# Reshaping a nanobody against a Bacillus integrase

The target is a site-specific integrase, possibly just one domain of it, from an unclassified Bacillus. Every structure and outcome here is computed, not measured.

Target: MFLEKLFPHDKKLSIHTVKAYRSDAKTLLSFLTDHSLSFRDIGFPEVKAYNKFIKEKHPAKSSIRKLEVFRRVLDFGYETQFYKAHLSTWISKPISKKG

Starting nanobody: QVQLQESGGGLVQAGGSLRLSCAASGYTDSAIFSGWYRQAPGKEREFVAAITIDGGTKYADSVKGRFTISRDNAKNTVYLQMNSLKPEDTAVYYCAALIVGEVLGVYWGQGTQVTVSS

A model of the two together, with the target as the first chain:
């Protein structure tokens, strides 16, 4: 019902896209909880572990989206000085073909 | 529409306290990160404090020990308790949030003025 709401900056998001973003956030939170980690505990080893976990558990397309969400979380944490290191630099950028 | 609205600013004497609030509306998911920034006249916006969905916190060195960030998830509100205020704390204070769920992005409030007189 309200899940199909527009975002404040312009573009409509489909219900499918909203469900995908929620899945991506849930995956990250579940990984941290399952490993008894908090967001404060994420360093380079944890970035490597999450990257491996995602690539092993999900198809390539879904993995790309989940890792992009993770990159955004790490970048915001770095910009706000929550992380002292630029942790997202370890994550390989996805290879995309321009159609 | 996602909206962040700051409140609780005002004029206070040095040594005093204020509590800022950042109320979020237009979504039901919790923010992964929420934070406070401030901008004094003629200066660039600077980081003040951040809190993560699991309760982890960080502070700028200039406010450590004086400011406390917290969250009330039931009210979808983030707070900044500011104690032992100094004239150097005078600025417009902005809240920001990183949300992943119904939205994906960073959202900013409009700001609330804090003025600390000597």
């Amino acid at each position: 019902m309200f899940l199909e709401k527009l975002f404040p900056h312009d573009k409509k998001l489909s219900i499918h896209t909203v469900k995908a973003y929620r899945s991506d956030a849930k995956t990250l939170l579940s990984f941290l909880t399952d490993h008894s980690l908090s967001f404060r505990d994420i360093g380079f080893p944890e970035v490597k572990a999450y990257n491996k976990f995602i690539k092993e558990k999900h198809p390539a397309k879904s993995s790309i989206r989940k890792l992009e969400v993770f990159r955004r979380v790490l970048d915001f944490g770095y910009e706000t000085q929550f992380y002292k290191a630029h942790l997202s630099t370890w994550i390989s950028k996805p290879i995309s073909k321009k159609g | 529409q996602v909206q962040l609205q700051e409140s609780g600013g005002g004029l206070v004497q040095a040594g005093g306290s204020l509590r800022l609030s950042c109320a979020a509306s237009g979504y039901t998911d919790s923010a992964i990160f929420s934070g406070w920034y401030r901008q004094a006249p003629g200066k660039e916006r600077e980081f003040v404090a951040a809190i993560t969905i699991d309760g982890g916190t960080k502070y700028a060195d200039s406010v450590k020990g004086r400011f406390t960030i917290s969250r009330d998830n039931a009210k979808n509100t983030v707070y900044l308790q500011m104690n032992s205020l100094k004239p150097e704390d005078t600025a417009v204070y902005y809240c920001a949030a990183l949300i992943v769920g119904e939205v994906l992005g960073v959202y900013w409030g409009q700001g609330t003025q804090v003025t600390v007189s000597s």

Numbering runs sequentially along each chain, with no antibody scheme. The binder's CDR1 sets I32 and F33 against a hydrophobic patch around the target's F39 and V73, while CDR2 lies by the target's S38, F39 and F82. CDR3 covers the target's helical Y21, R72 and F76, and binder residues D29 and E102 both form salt bridges with target R22.

Each round makes swaps in the binder and compares the result with the template, the best design so far.

## Round 1: D29W+G56M+K58W

The binder's D29 pairs with target R22, G56 grazes R40 and F82, and K58 rests on F82. Does D29W+G56M+K58W reduce the predicted hold?

Result: Yes, greatly. M56 meets target S38 and W58 keeps F82, but the pose shifts. The salt bridge from position 29 and binder D54's hydrogen bond to the target backbone vanish, which may explain the drop.

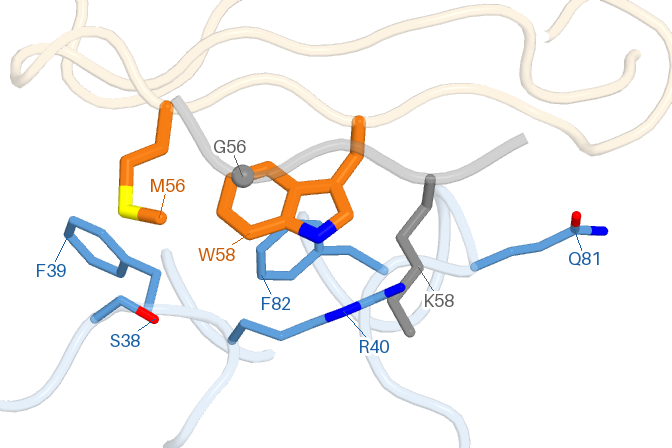
K58W and G56M near target S38, R40 and F82, with old side chains gray, new ones orange and target residues blue. Dashes in these pictures mark polar contacts in a single prediction; the discussion ignores those that don't recur across predictions.

## Round 2: F33W

The binder's F33 nestles among target F39, V73, F76, G77, F82 and Y83. Is F33W predicted to bind tighter, looser or the same?

Result: Looser. W33 contacts only target F76 and T80. The larger ring probably fits this hollow poorly.

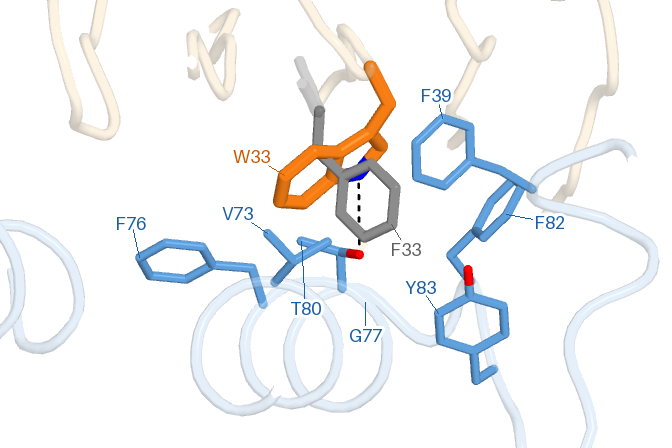
F33W with target F39, V73, F76, T80 and F82.

## Round 3: T28S+G56Y+L104Y

The binder's T28 brushes target R22, G56 skims R40 and F82, and L104 lies on Y21 and R72. Which way does T28S+G56Y+L104Y move predicted binding?

Result: Essentially neither way, so the template stays. Y56 reaches target S38 and R40, and Y104 adds V69, while S28 has no steady partner. More contact brings no clear gain.

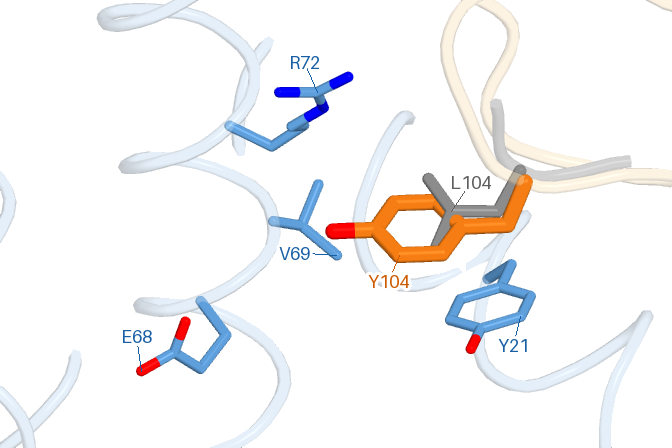
L104Y beside target Y21, V69 and R72.

## Round 4: V100I+V103F

In CDR3, V100 touches target Y21, A25 and V69, and V103 hardly reaches Y21. Does V100I+V103F weaken the predicted hold?

Result: No, it becomes firmer, and both swaps join the template. I100 sits on target Y21 and R22, and F103 lies along the H9 to K12 loop. Binder E102 gains a salt bridge to target K12 and a backbone hydrogen bond to L13. Engaging that loop likely helps, though neither swap can take sole credit.

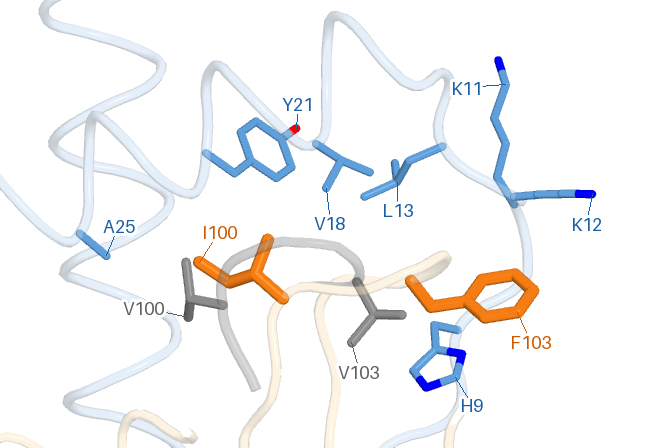
V100I and V103F near target H9, K12, L13 and Y21.

## Round 5: G105W

The binder's G105, in CDR3, has no steady target contact. What is the predicted verdict on G105W: tighter, looser or the same?

Result: Tighter, and W105 is carried forward. It packs against target F7, Y21 and R72, taking the last two over from binder L104. Its broad ring plausibly suits these aromatic neighbors and arginine's flat, charged tip.

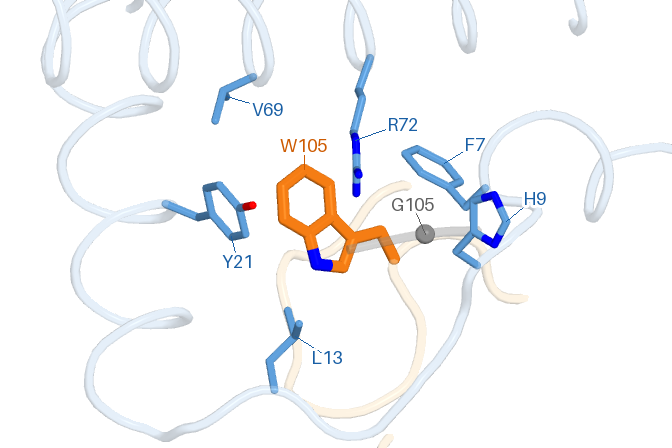
G105W among target F7, Y21 and R72.

## Round 6: F33M+F103G

The template's F33 fills the hydrophobic hollow, and its F103 now leans on target K12. In which direction does F33M+F103G send predicted binding?

Result: Downward. M33 loses target F39 and Y83, G103 merely brushes L13, and binder W105 leaves Y21 and R72. Either swap could be responsible.

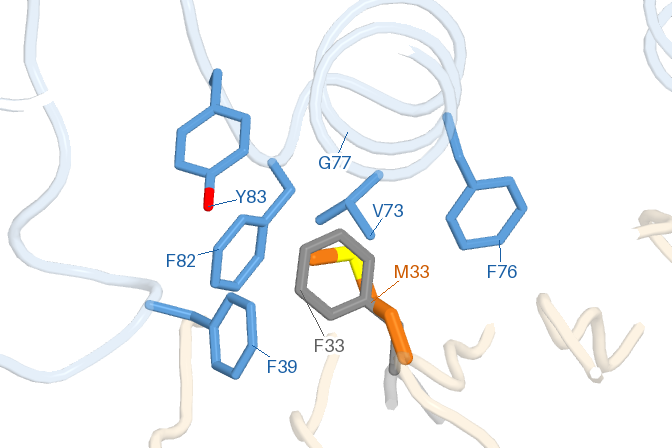
F33M with target F39, V73, F76 and F82.

## Round 7: D29N+F33Y+L104I

The binder's D29 pairs with target R22, F33 occupies the hollow, and L104 now touches D10. Does D29N+F33Y+L104I reduce the modelled hold?

Result: Yes, sharply, and the pose shifts. Neutral N29 loses target R22. Y33 hydrogen-bonds to T80 but gives up much of the hollow, and I104 moves onto F7, V69 and Y21, which binder W105 leaves. Lost charge pairing and rearranged packing may both contribute.

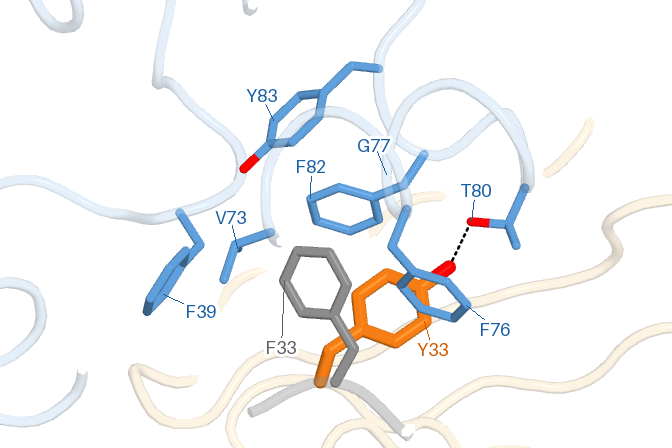
F33Y near target F76, T80 and F82.

## Round 8: W105F

The binder's W105 rests on target F7, Y21 and R72. Should W105F bind tighter, looser or the same in the prediction?

Result: Looser. F105 finds no steady partner, the pose moves, and binder I100 and E102 lose their backbone hydrogen bonds. A smaller aromatic apparently cannot anchor the loop as tryptophan does.

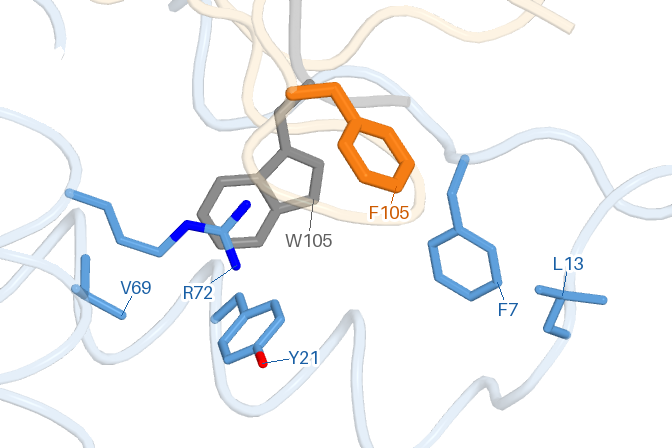
W105F beside target F7, Y21 and R72.

## Round 9: T52N+F103V+W105Y

In CDR2, T52 touches target F39 and F82. In CDR3, F103 meets K12, and W105 meets F7, Y21 and R72. Where does T52N+F103V+W105Y take predicted binding?

Result: Steeply downward, with no reliable placement of the binder. Losing tryptophan is a plausible cause, but the swaps cannot be separated.

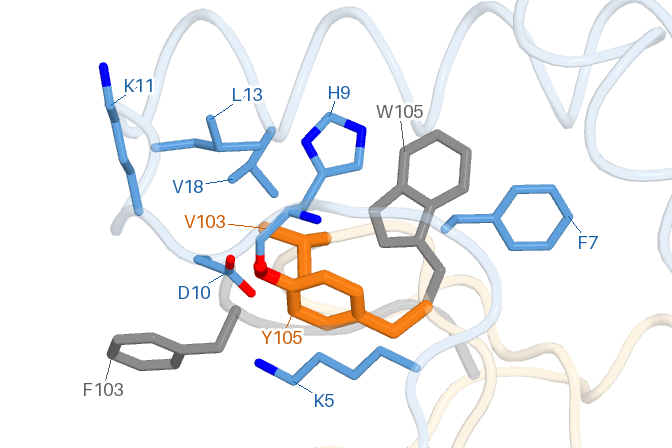
W105Y and F103V with target F7, H9, K11 and L13.

## Round 10: I32A

The binder's I32, in CDR1, packs against target F39 and V73. Does I32A weaken the predicted hold?

Result: Yes, severely. This swap alone leaves the binder's placement uncertain. Alanine is probably too short to cover that greasy surface.

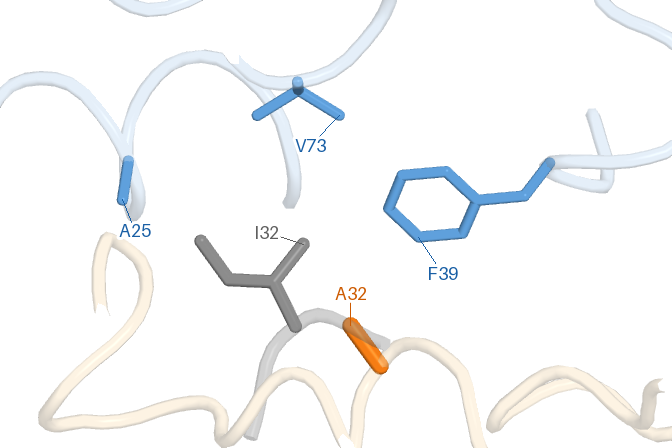
I32A near target A25, F39 and V73.

## Round 11: F33G+F103L

The binder's F33 sits in the hollow, and F103 lies against target K12. Is F33G+F103L expected to be tighter, looser or the same?

Result: Much looser, with no trustworthy pose. Glycine would leave the hollow empty, a likely cost, although F103L may contribute.

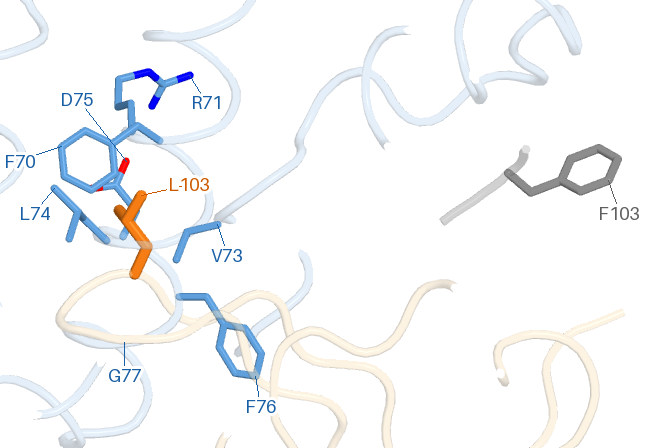
F103L with target F70 through G77, the variant laid onto the template's pose.

## Round 12: D29N+L98R

The binder's D29 pairs with target R22, while L98 in CDR3 touches F7, V73 and F76. Which way does predicted binding go with D29N+L98R?

Result: Far downward, and no convincing pose emerges. The pair removes a negative charge and puts a positive one against hydrophobic residues. Either could be costly.

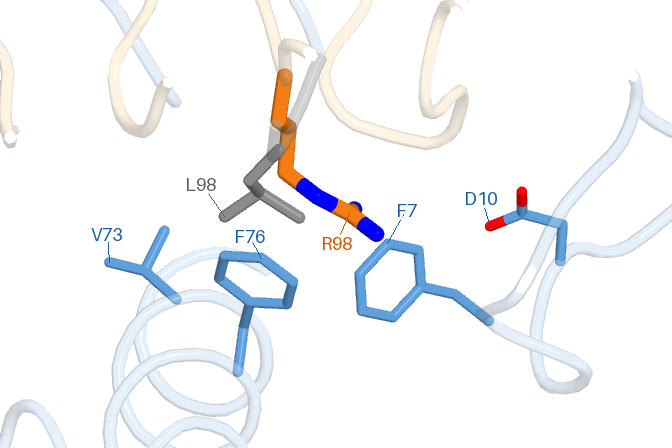
L98R with target F7, D10, V73 and F76.

## Round 13: F103V+L104I

The binder's F103 and L104 contact the target loop at K12 and D10, respectively. Does F103V+L104I reduce the computed hold?

Result: Yes, by a lot. V103 moves to target L13, and I104 to V69 and R72. Binder T57 and I100 lose backbone hydrogen bonds to target R40 and R22, suggesting a disturbance beyond the swapped positions.

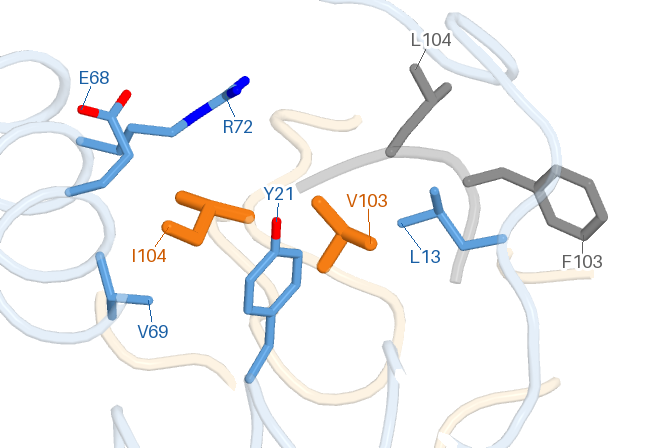
F103V and L104I near target L13, V69 and R72, the old binder laid onto the new pose.

## Round 14: F103M

The binder's F103 leans on target K12. What is the predicted verdict on F103M: tighter, looser or the same?

Result: About the same, so the template keeps F103. M103 also packs on target K12, suggesting this contact needs no aromatic ring.

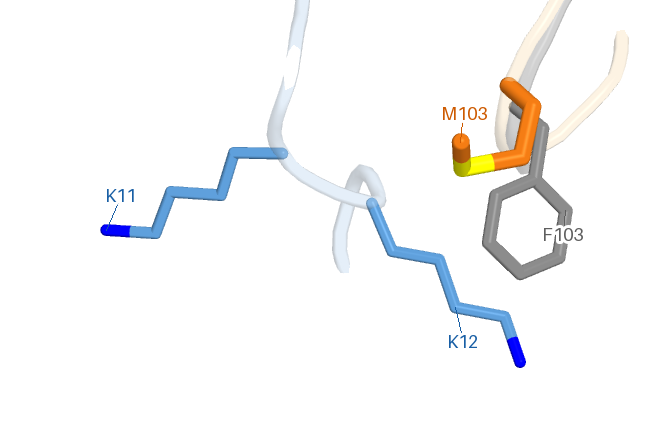
F103M beside target K11 and K12.

## Round 15: G56W+F103I

The binder's G56 grazes target S38 and R40, and F103 touches K12. In which direction does G56W+F103I move predicted binding?

Result: Downward. W56 spreads over target F39, R40, F82 and Y83, but the pose shifts. I103 trades K12 for V69, and the binder's framework Y37 loses target T80. Those losses may outweigh the new packing.

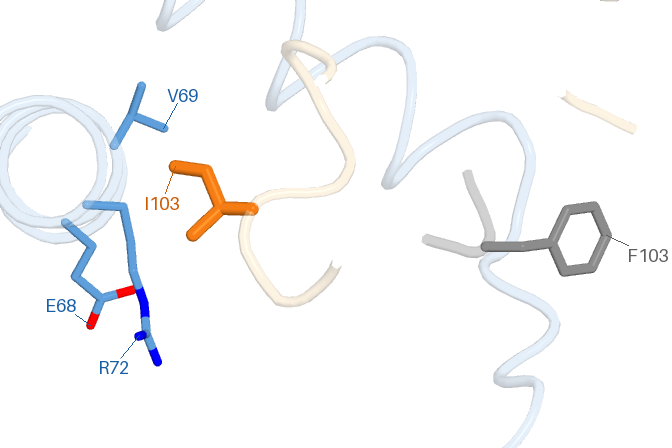
F103I near target E68, V69 and R72, the old binder laid onto the new pose.

## Round 16: F33M+L104I

The binder's F33 fills the hollow, and L104 touches target D10. Does F33M+L104I weaken the predicted hold?

Result: Yes, greatly. M33 loses target V73 and G77, I104 moves to Y21, and binder E102 leaves V18. These modest changes do not explain so large a drop.

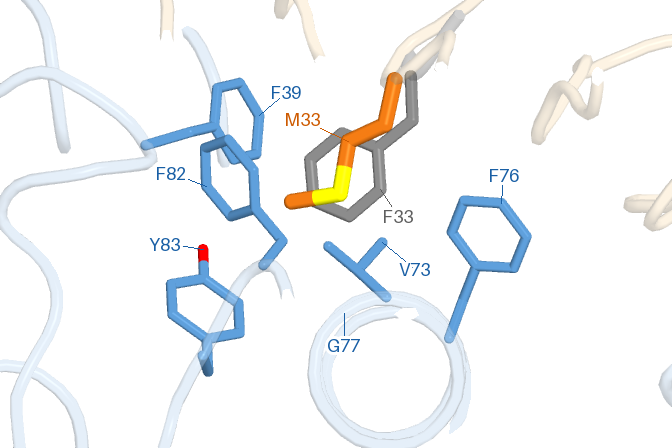
F33M among target F39, V73, F76 and Y83.

## Round 17: F33M+T52P+L104N

The binder's F33 occupies the hollow, T52 lies on target F39 and F82, and L104 meets D10. Is F33M+T52P+L104N predicted to be tighter, looser or the same?

Result: Tighter, and all three swaps enter the template. M33 touches just target F76 and F82, P52 keeps F39 and F82, and N104 only skims L6 and F7. The contacts offer no clear reason. Proline may stiffen CDR2, and asparagine may suit a position with little to pack against. Methionine at 33 evidently depends on its company.

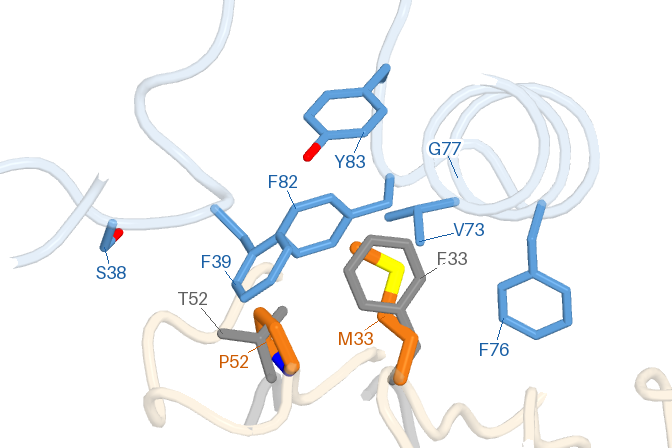
F33M and T52P near target F39, F76 and F82.

## The resulting design

The best design carries F33M+T52P+V100I+V103F+L104N+G105W. It is predicted to bind far better than the start, with a confidently modelled interface.

Final nanobody: QVQLQESGGGLVQAGGSLRLSCAASGYTDSAIMSGWYRQAPGKEREFVAAIPIDGGTKYADSVKGRFTISRDNAKNTVYLQMNSLKPEDTAVYYCAALIIGEFNWVYWGQGTQVTVSS

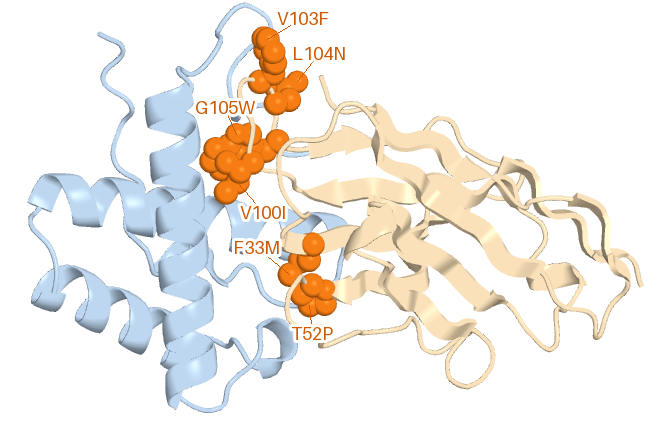
The whole final complex, target pale blue and binder pale orange, with side chains that differ from the start as orange spheres.

## What this target wants

The predictions favor hydrophobic cover for the target's F39, V73, F76 and F82, supplied by binder I32, L98, P52 and phenylalanine or, in suitable company, methionine at 33. They also favor tryptophan at binder position 105, against target F7, Y21 and R72. These two regions hold the clearest single-swap evidence.

Around them, the favored design pairs binder D29 with target R22 and binder E102 with target K12. Binder I100 rests on target Y21 and R22, and either phenylalanine or methionine at 103 serves against K12.

The predictions argue against alanine at binder position 32, tryptophan at 33 and phenylalanine at 105. Replacing D29, or introducing G33, R98 or I104, also accompanies large predicted losses, though always alongside other swaps. Bulk at 56 adds contacts without a predicted gain in any combination tried.